The target was a bacterial protein containing a thioredoxin domain. Its binding site was a mostly helical stretch, with aromatic and other hydrophobic side chains toward one end and polar and charged ones toward the other.

Target sequence: MKLWITGTLAVVLFTQAALASNSPDVPPDAALRTSSGDSVRLSKWRGKPVILFYEDRDSTALNAGLKEDLFARGRERNLLGSAWVVAVANLKSFDFFPARQIALSYVRDEEKKVGVPILVDLDGTMGASPWSLPMKTSNVLLLDARGAVVYRHSGRMKPEEQVAFFSALSQLVGVDLTTPAAPGASP

Starting design, a 65-residue minibinder: MTLKEKILELFLAFANGEISKKEKEERFERTYDSWKNSGILTEEEIEEAAEFAMYLYAKYYKPKQ

Folding the sequences together gives this model.
């Protein structure tokens, strides 16, 4: 019951880092954990574009339609051959005994169910500079192969915002993802 | 034994210096996964354990001045 709150939150798209590329910057990194609790850095996924979701327990449903659509188009067009999909769960609210252990057990179950890595942010690191991602909402980002942020959106995506996301993703990966998957198409 | 009782057992063993913080956390995690996978945990028991954990946290890690 308390895990699922369906709400509407519209956030304006803003990609300051991409627009201010006049000087070389070190791409942002994050010290996170795996669902087993082991330390990992987000930079481990450099080398390919990354589609990144940063959400907390109460915001995972906000962009569920986008996620379903992404995976449908992606299966049809072999997106995972060209990019990583990485989820990061903001578990700062659960970073104490035994809430952490219970939350990690849940994340392991979800990871098996969805088939992509779900990393854990116990410190709220991606809520602070340089990431500055808001809490209590769904954040969707695109990182290039060097780890630089080339697209970001916070909140529920409206249809026009989803179009912009797929356009940006298509340009990033060099695969046309701008049209929906064909009905009934499966691998 | 309930999850709440296990939490208290491990908390006291840690507070008394009998086990490390790491051992407390690992023992709880193994117990929790085992009980969950056995199907004996109810949603009510998990909620009660979560509430008890919040009480301990507020009492010992967020003391009021």
């Amino acid at each position: 019951m308390k895990l699922w709150i369906t709400g509407t939150l519209a956030v304006v798209l803003f990609t300051q880092a991409a627009l201010a590329s006049n000087s070389p910057d070190v791409p942002p990194d994050a010290a996170l954990r795996t669902s087993s609790g082991d330390s990992v850095r987000l930079s481990k996924w450099r080398g390919k574009p990354v589609i990144l979701f940063y959400e907390d327990r109460d915001s995972t449903a906000l962009n569920a339609g986008l996620k379903e659509d992404l995976f449908a188009r992606g299966r049809e067009r072999n997106l995972l051959g060209s990019a990583w999909v990485v989820a990061v769960a903001n578990l700062k609210s659960f970073d104490f005994f035994p809430a952490r252990q219970i939350a990690l057990s849940y994340v392991r179950d979800e990871e098996k169910k969805v088939g992509v890595p779900i990393l854990v942010d116990l410190d709220g690191t991606m809520g602070a500079s340089p990431w500055s991602l808001p809490m209590k909402t769904s954040n969707v980002l695109l990182l290039d192969a060097r780890g630089a942020v080339v697209y970001r959106h916070s909140g529920r995506m409206k249809p026009e915002e989803q179009v912009a996301f797929f356009s940006a993703l298509s340009q990033l990966v060099g695969v046309d993802l701008t049209t929906p998957a064909a009905p009934g198409a499966s691998p | 034994m309930t999850l709440k009782e296990k939490i208290l057992e491990l908390f006291l063993a840690f507070a008394n210096g009998e086990i490390s913080k790491k051992e407390k956390e690992e023992r709880f995690e193994r117990t929790y996964d085992s009980w969950k996978n056995s199907g004996i945990l109810t949603e009510e028991e998990i909620e009660e354990a979560a509430e008890f954990a919040m009480y301990l946290y507020a009492k010992y890690y967020k003391p009021k001045q």

On the target, the site ran from Phe96 and Phe97, in a loop, into a helix carrying Pro98, Ala99, Arg100, Gln101, Ile102, Ser105, Tyr106, Arg108 and Asp109. All structures and binding effects here were computed, and would need confirming by experiment. Each trial made substitutions in the best binder so far, called the reference, and was compared with it.

Trial 1 made K24I in the binder's second helix, where Lys24 lay against the target's Phe97. Predicted affinity increased greatly, and this variant became the reference. Ile24 kept that contact, and binder residues Phe11 and Glu25 now met the same ring. Meanwhile, Ile7 left the target's Pro98, and Glu25 gave up its salt bridge to target Arg100 and its contact with Gln101. A compact, branched hydrocarbon probably suited the phenyl ring better than a flexible, charged lysine.

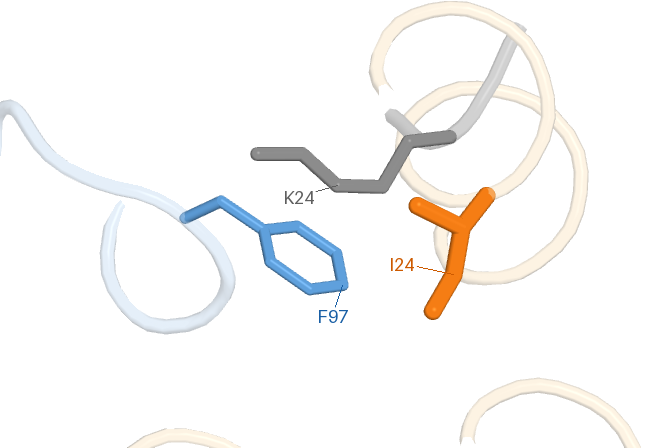
K24I beside Phe97, with the old side chain in gray, the new one in orange and the target in blue. Each close-up shows one of several predicted models, with close polar atoms joined by dashes; the discussion ignores those that don't recur across predictions.

Trial 2, E25A, shortened the neighboring glutamate, which also rested on the target's Phe97. The modelled interface deteriorated sharply. Ala25 made no lasting contact, and farther along the binder, Glu29 lost its salt bridge to target Arg108, while Lys36 lost its hydrogen bond to Ser105 and its contact with Tyr106. Both the glutamate's reach and its negative charge near the target's Arg100 may have mattered.

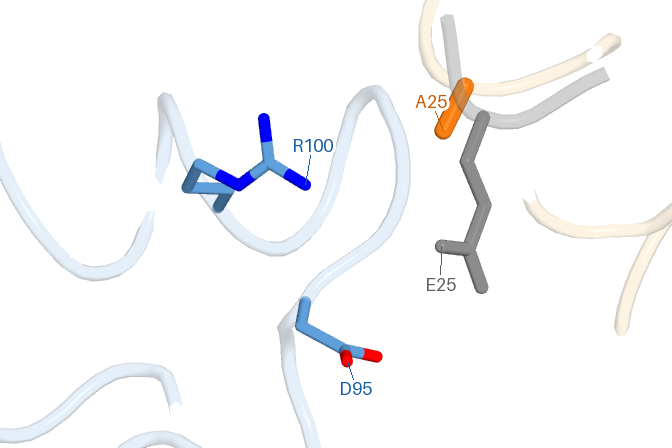
E25A with target Asp95 and Arg100, the old binder superimposed on the new pose.

In trial 3, E29S replaced a second-helix glutamate that touched the target's Gln101 and formed a salt bridge with Arg108. The substitution was expected to hurt considerably. Ser29 still reached Gln101, but the salt bridge was gone, and binder Tyr61 came away from target Phe97. Removing an acid from beside a positively charged residue was a plausible cause.

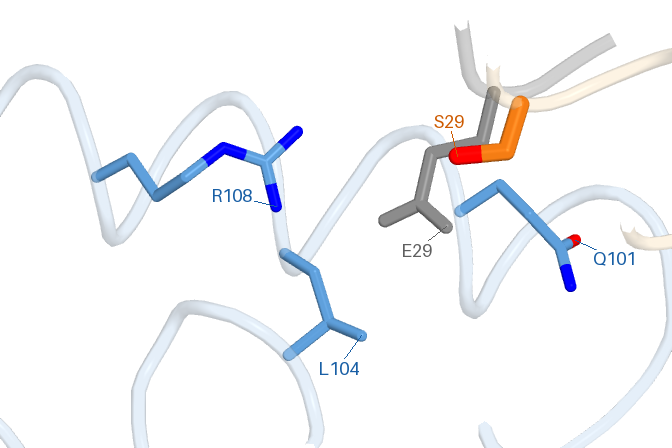
E29S with target Gln101, Leu104 and Arg108.

Trial 4 combined I24F+F28Y+K36E, all in the second helix. Ile24 had touched the target's Phe97, and Phe28 had nestled among Phe97, Pro98, Gln101 and Ile102. Lys36 had lain against Ser105 and Tyr106, hydrogen bonding to the serine and pairing with Asp109. Predicted affinity fell steeply, and the binder could no longer be placed reliably. Extra bulk at 24, a hydroxyl in a largely hydrophobic spot and an acid facing Asp109 were all possible culprits.

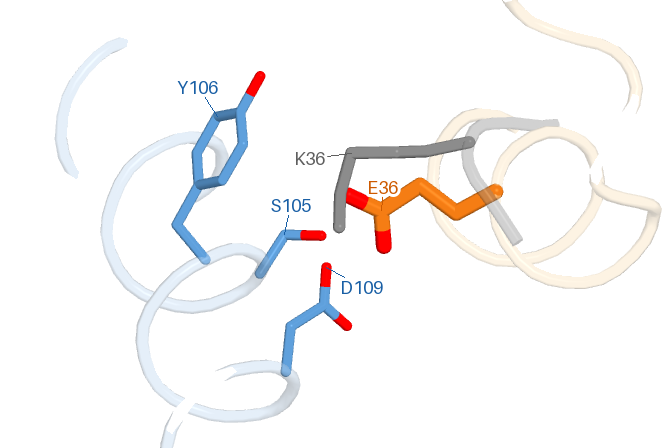
K36E with target Ser105, Tyr106 and Asp109, the variant superimposed on the earlier pose.

Trial 5 tested A58G in the third helix, where Ala58 had no persistent contact with the target. Predicted affinity was essentially unchanged, and the reference stayed. Gly58 made no contact either. Glycine tends to weaken helices, but any such cost was not apparent here.

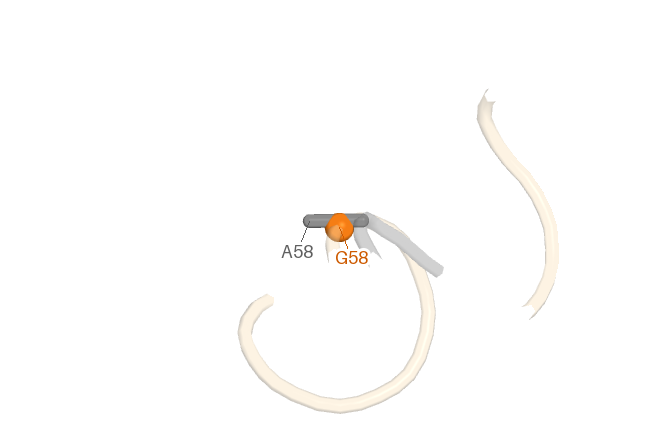
A58G, with no target residue near enough to draw.

Trial 6 returned to the binder's Glu25, resting on the target's Phe97, with E25H. The modelled interface deteriorated badly, leaving no trustworthy pose from which to read contacts. Histidine offered more bulk than alanine but likewise lacked the negative charge, so simply filling the space seemed insufficient.

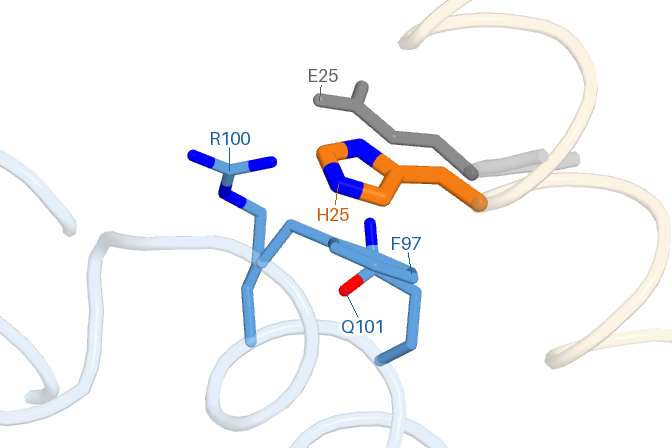
E25H with target Phe97, Arg100 and Gln101, the variant superimposed on the earlier pose.

Trial 7, E25F, put a phenyl ring in place of that same glutamate beside the target's Phe97. This was also expected to hurt greatly, and the binder's placement was again uncertain. Small, polar and aromatic replacements had now all fared poorly. The shared loss of charge near target Arg100 offered one explanation, although the reference had no steady salt bridge there.

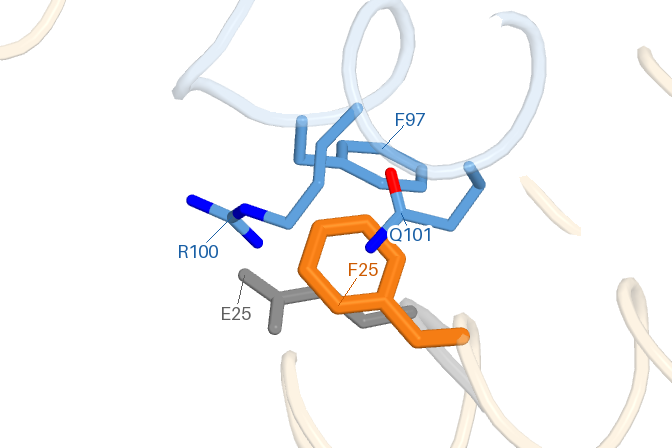
E25F with target Phe97, Arg100 and Gln101, the variant superimposed on the earlier pose.

Trial 8 made K36W+E43L+Y57F. Lys36 had engaged the target's Ser105, Tyr106 and Asp109, while in the third helix Glu43 had grazed Tyr106 and Tyr57 had covered Phe96, Phe97 and Pro98. Predicted affinity decreased sharply, and the binder shifted on the target. Trp36 kept only a hydrogen bond to Asp109, Leu43 made no lasting contact, and Phe57 touched only Phe97. Binder Glu25 regained target Arg100 and binder Ala53 met Pro98, but Phe11 left Phe97 and Met54 left Pro98 and Ala99. The thinner hydrophobic packing and missing Asp109 salt bridge could both have contributed.

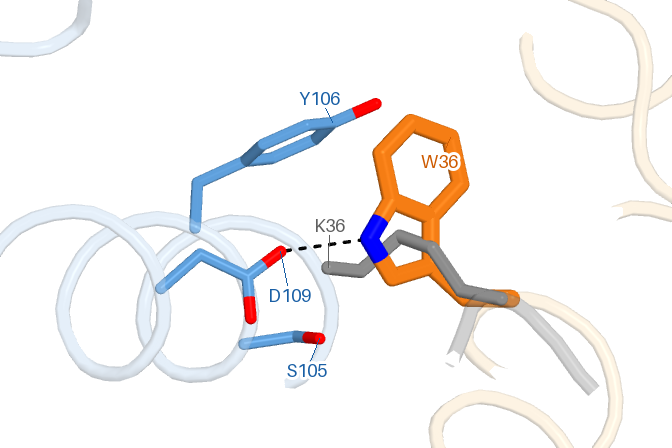
K36W with target Ser105, Tyr106 and Asp109.

In trial 9, I24Y exchanged the isoleucine against the target's Phe97 for an aromatic residue. The modelled interface deteriorated, though less severely than with the Glu25 substitutions. Tyr24 still touched Phe97, but the binder's Phe11 no longer did. The larger side chain may have disturbed the close fit that isoleucine allowed around this ring.

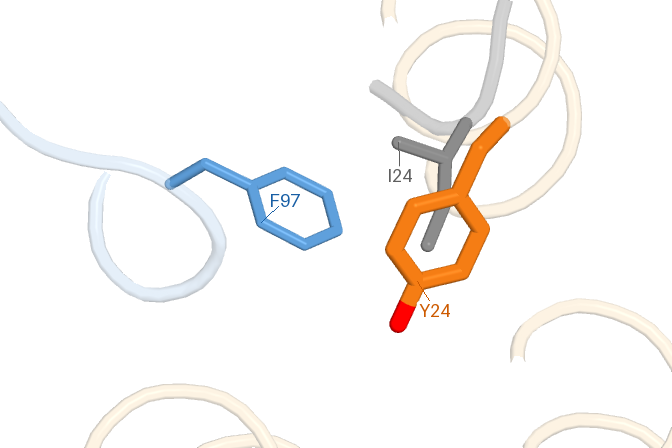
I24Y beside target Phe97.

Trial 10, E43Q, removed the charge from a glutamate that only brushed the target's Tyr106. Predicted affinity held about level, so the substitution was not carried forward. Gln43 brushed the same residue, and binder Tyr32 gained a hydrogen bond to it without evident benefit. The charge at this peripheral position appeared dispensable.

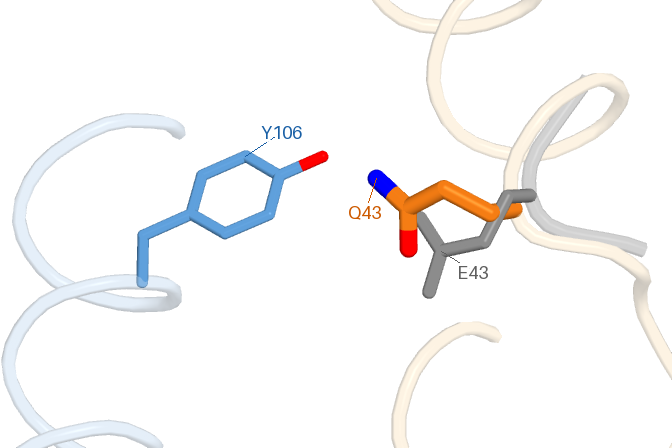
E43Q beside target Tyr106.

Trial 11 introduced E29L+D33V+I46M. Glu29 had touched the target's Gln101, Asp33 had hydrogen bonded to Ser105, and both had formed salt bridges with Arg108. Ile46 had only skimmed Tyr106. Together, the substitutions were expected to hurt substantially. Leu29 kept Gln101, Val33 made only glancing contact with Ser105 and Arg108, and Met46 remained marginal. Binder Tyr32 gained a hydrogen bond to target Tyr106, while Lys36 lost its bond to Ser105. Leaving Arg108 without its acidic partners was a likely cost, consistent with E29S.

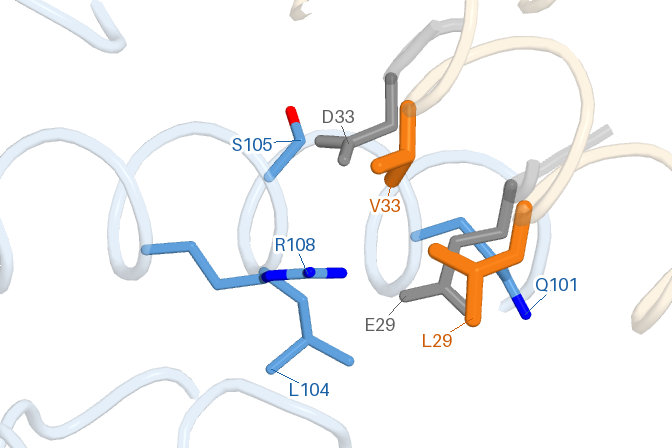
E29L+D33V with target Gln101, Leu104, Ser105 and Arg108.

Trial 12 applied F11L+M54F+Y57K to the binder's first and third helices. Phe11 had touched the target's Phe97, Met54 had lain across Phe96, Pro98 and Ala99, and Tyr57 had covered both phenylalanines and the proline. Predicted affinity dropped heavily, and no dependable pose emerged. The combination removed aromatic rings, stiffened a flexible side chain and put a charge by a hydrophobic patch, but these effects could not be separated.

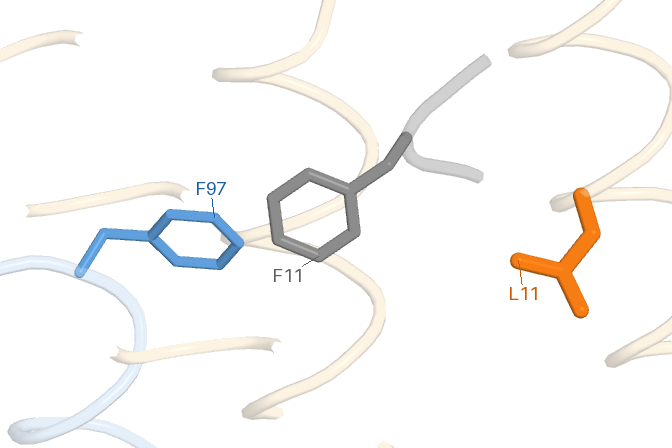
F11L beside target Phe97, the variant superimposed on the earlier pose.

Trial 13 made K36R, altering the lysine that contacted the target's Ser105 and Tyr106 and paired with Asp109. The modelled interface was about as good as before, and the reference was retained. Arg36 lost the hydrogen bond to Ser105 but preserved the packing and the salt bridge. A long, positively charged side chain seemed to matter more than that particular hydrogen bond.

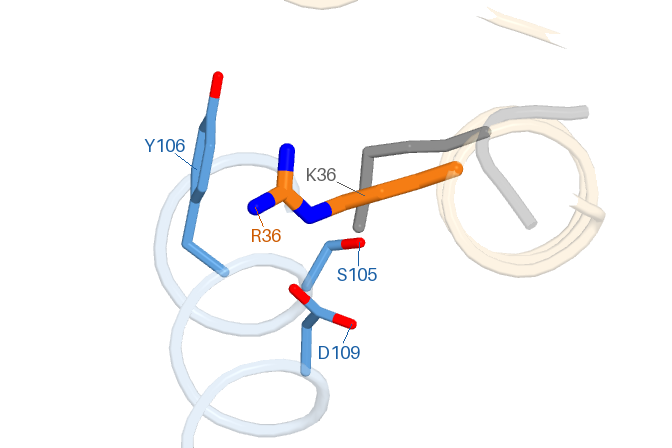
K36R with target Ser105, Tyr106 and Asp109.

Trial 14 combined L8E+Y32W+K62L. Tyr32, in the second helix, had rested against the target's Ile102 and Ser105, whereas Leu8 and Lys62 had no regular contact. Predicted affinity increased, and the variant became the new reference with all three substitutions. Trp32 packed against Ile102 and hydrogen bonded to Ser105, and binder Ile46 settled onto target Tyr106. Glu8 and Leu62 stayed out of the interface. The gain came even though binder Glu29 lost its salt bridge to Arg108, and Asp33 and Lys36 lost their hydrogen bonds to Ser105. Tryptophan, with a broad ring and an NH donor, was a plausible contributor, but it was never tested alone.

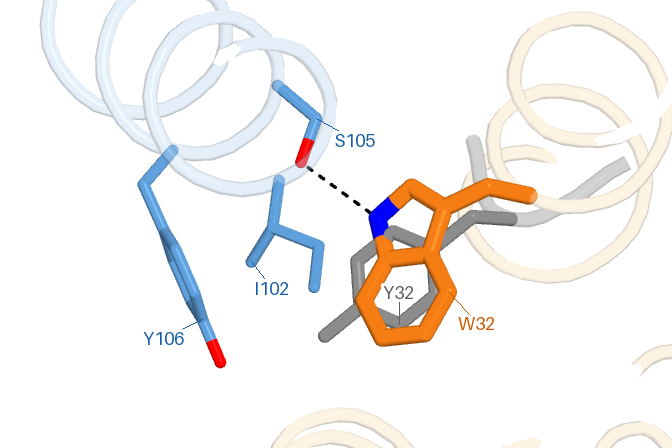
Y32W with target Ile102, Ser105 and Tyr106.

Trial 15 made E25L+K36N+E47M. Glu25 had touched the target's Phe97, Lys36 had lain along Ser105 and Tyr106 while pairing with Asp109, and Glu47 had just reached Tyr106. The modelled interface deteriorated markedly. Leu25 still met Phe97, Asn36 made only a hydrogen bond to Asp109, and Met47 grazed the target's Arg57. The result fitted a preference for charge at 25 and 36, without establishing which substitution was responsible.

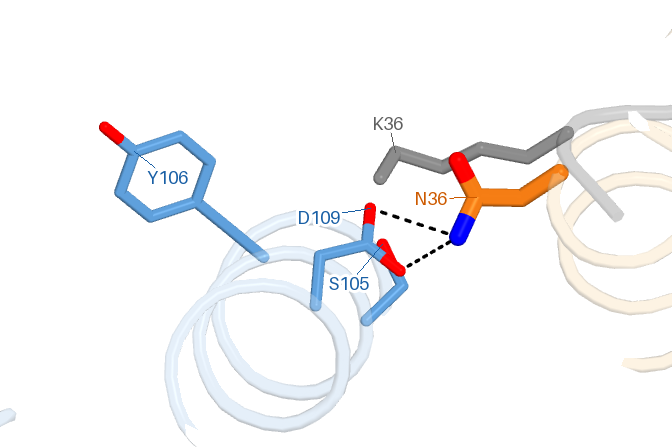
K36N with target Ser105, Tyr106 and Asp109.

The best design overall came from trial 14 and carried L8E+K24I+Y32W+K62L. Its predicted affinity was far above that of the start, and its interface was modelled with confidence.

Final design: MTLKEKIEELFLAFANGEISKKEIEERFERTWDSWKNSGILTEEEIEEAAEFAMYLYAKYYLPKQ

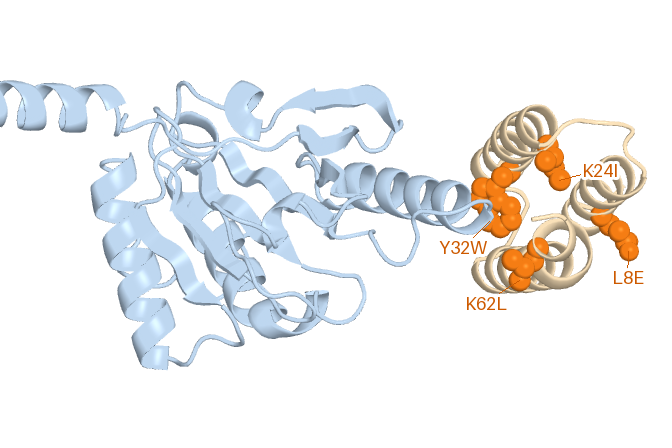
The final complex, with the target in pale blue, the binder in pale orange and side chains that differ from the start as orange spheres.

For this target, the predictions favored a close hydrophobic fit around Phe96, Phe97 and Pro98, supplied by the binder's Phe11, Ile24, Phe28, Met54, Tyr57 and Tyr61. The clearest gain was at position 24, where isoleucine outperformed both lysine and tyrosine. Along the target's helix, binder Phe28, Trp32 and Ala50 covered Ile102, and Ile46 met Tyr106. Tryptophan at 32 also gave Ser105 a hydrogen-bond partner, though its benefit was seen only in combination.

Around that core, the predictions favored keeping the binder's charges: glutamate at 25 near the target's Phe97 and Arg100, acids at 29 and 33 toward Arg108, and lysine or arginine at 36 opposite Asp109. The evidence was most direct at 25 and 29, even though neither held a salt bridge in the final model. Positions 43 and 58 tolerated modest changes. The moves to avoid were a bulky ring at 24, neutral replacements at 25 or 29, and combinations that removed the positive charge at 36 or reworked the packing around the target's phenylalanines.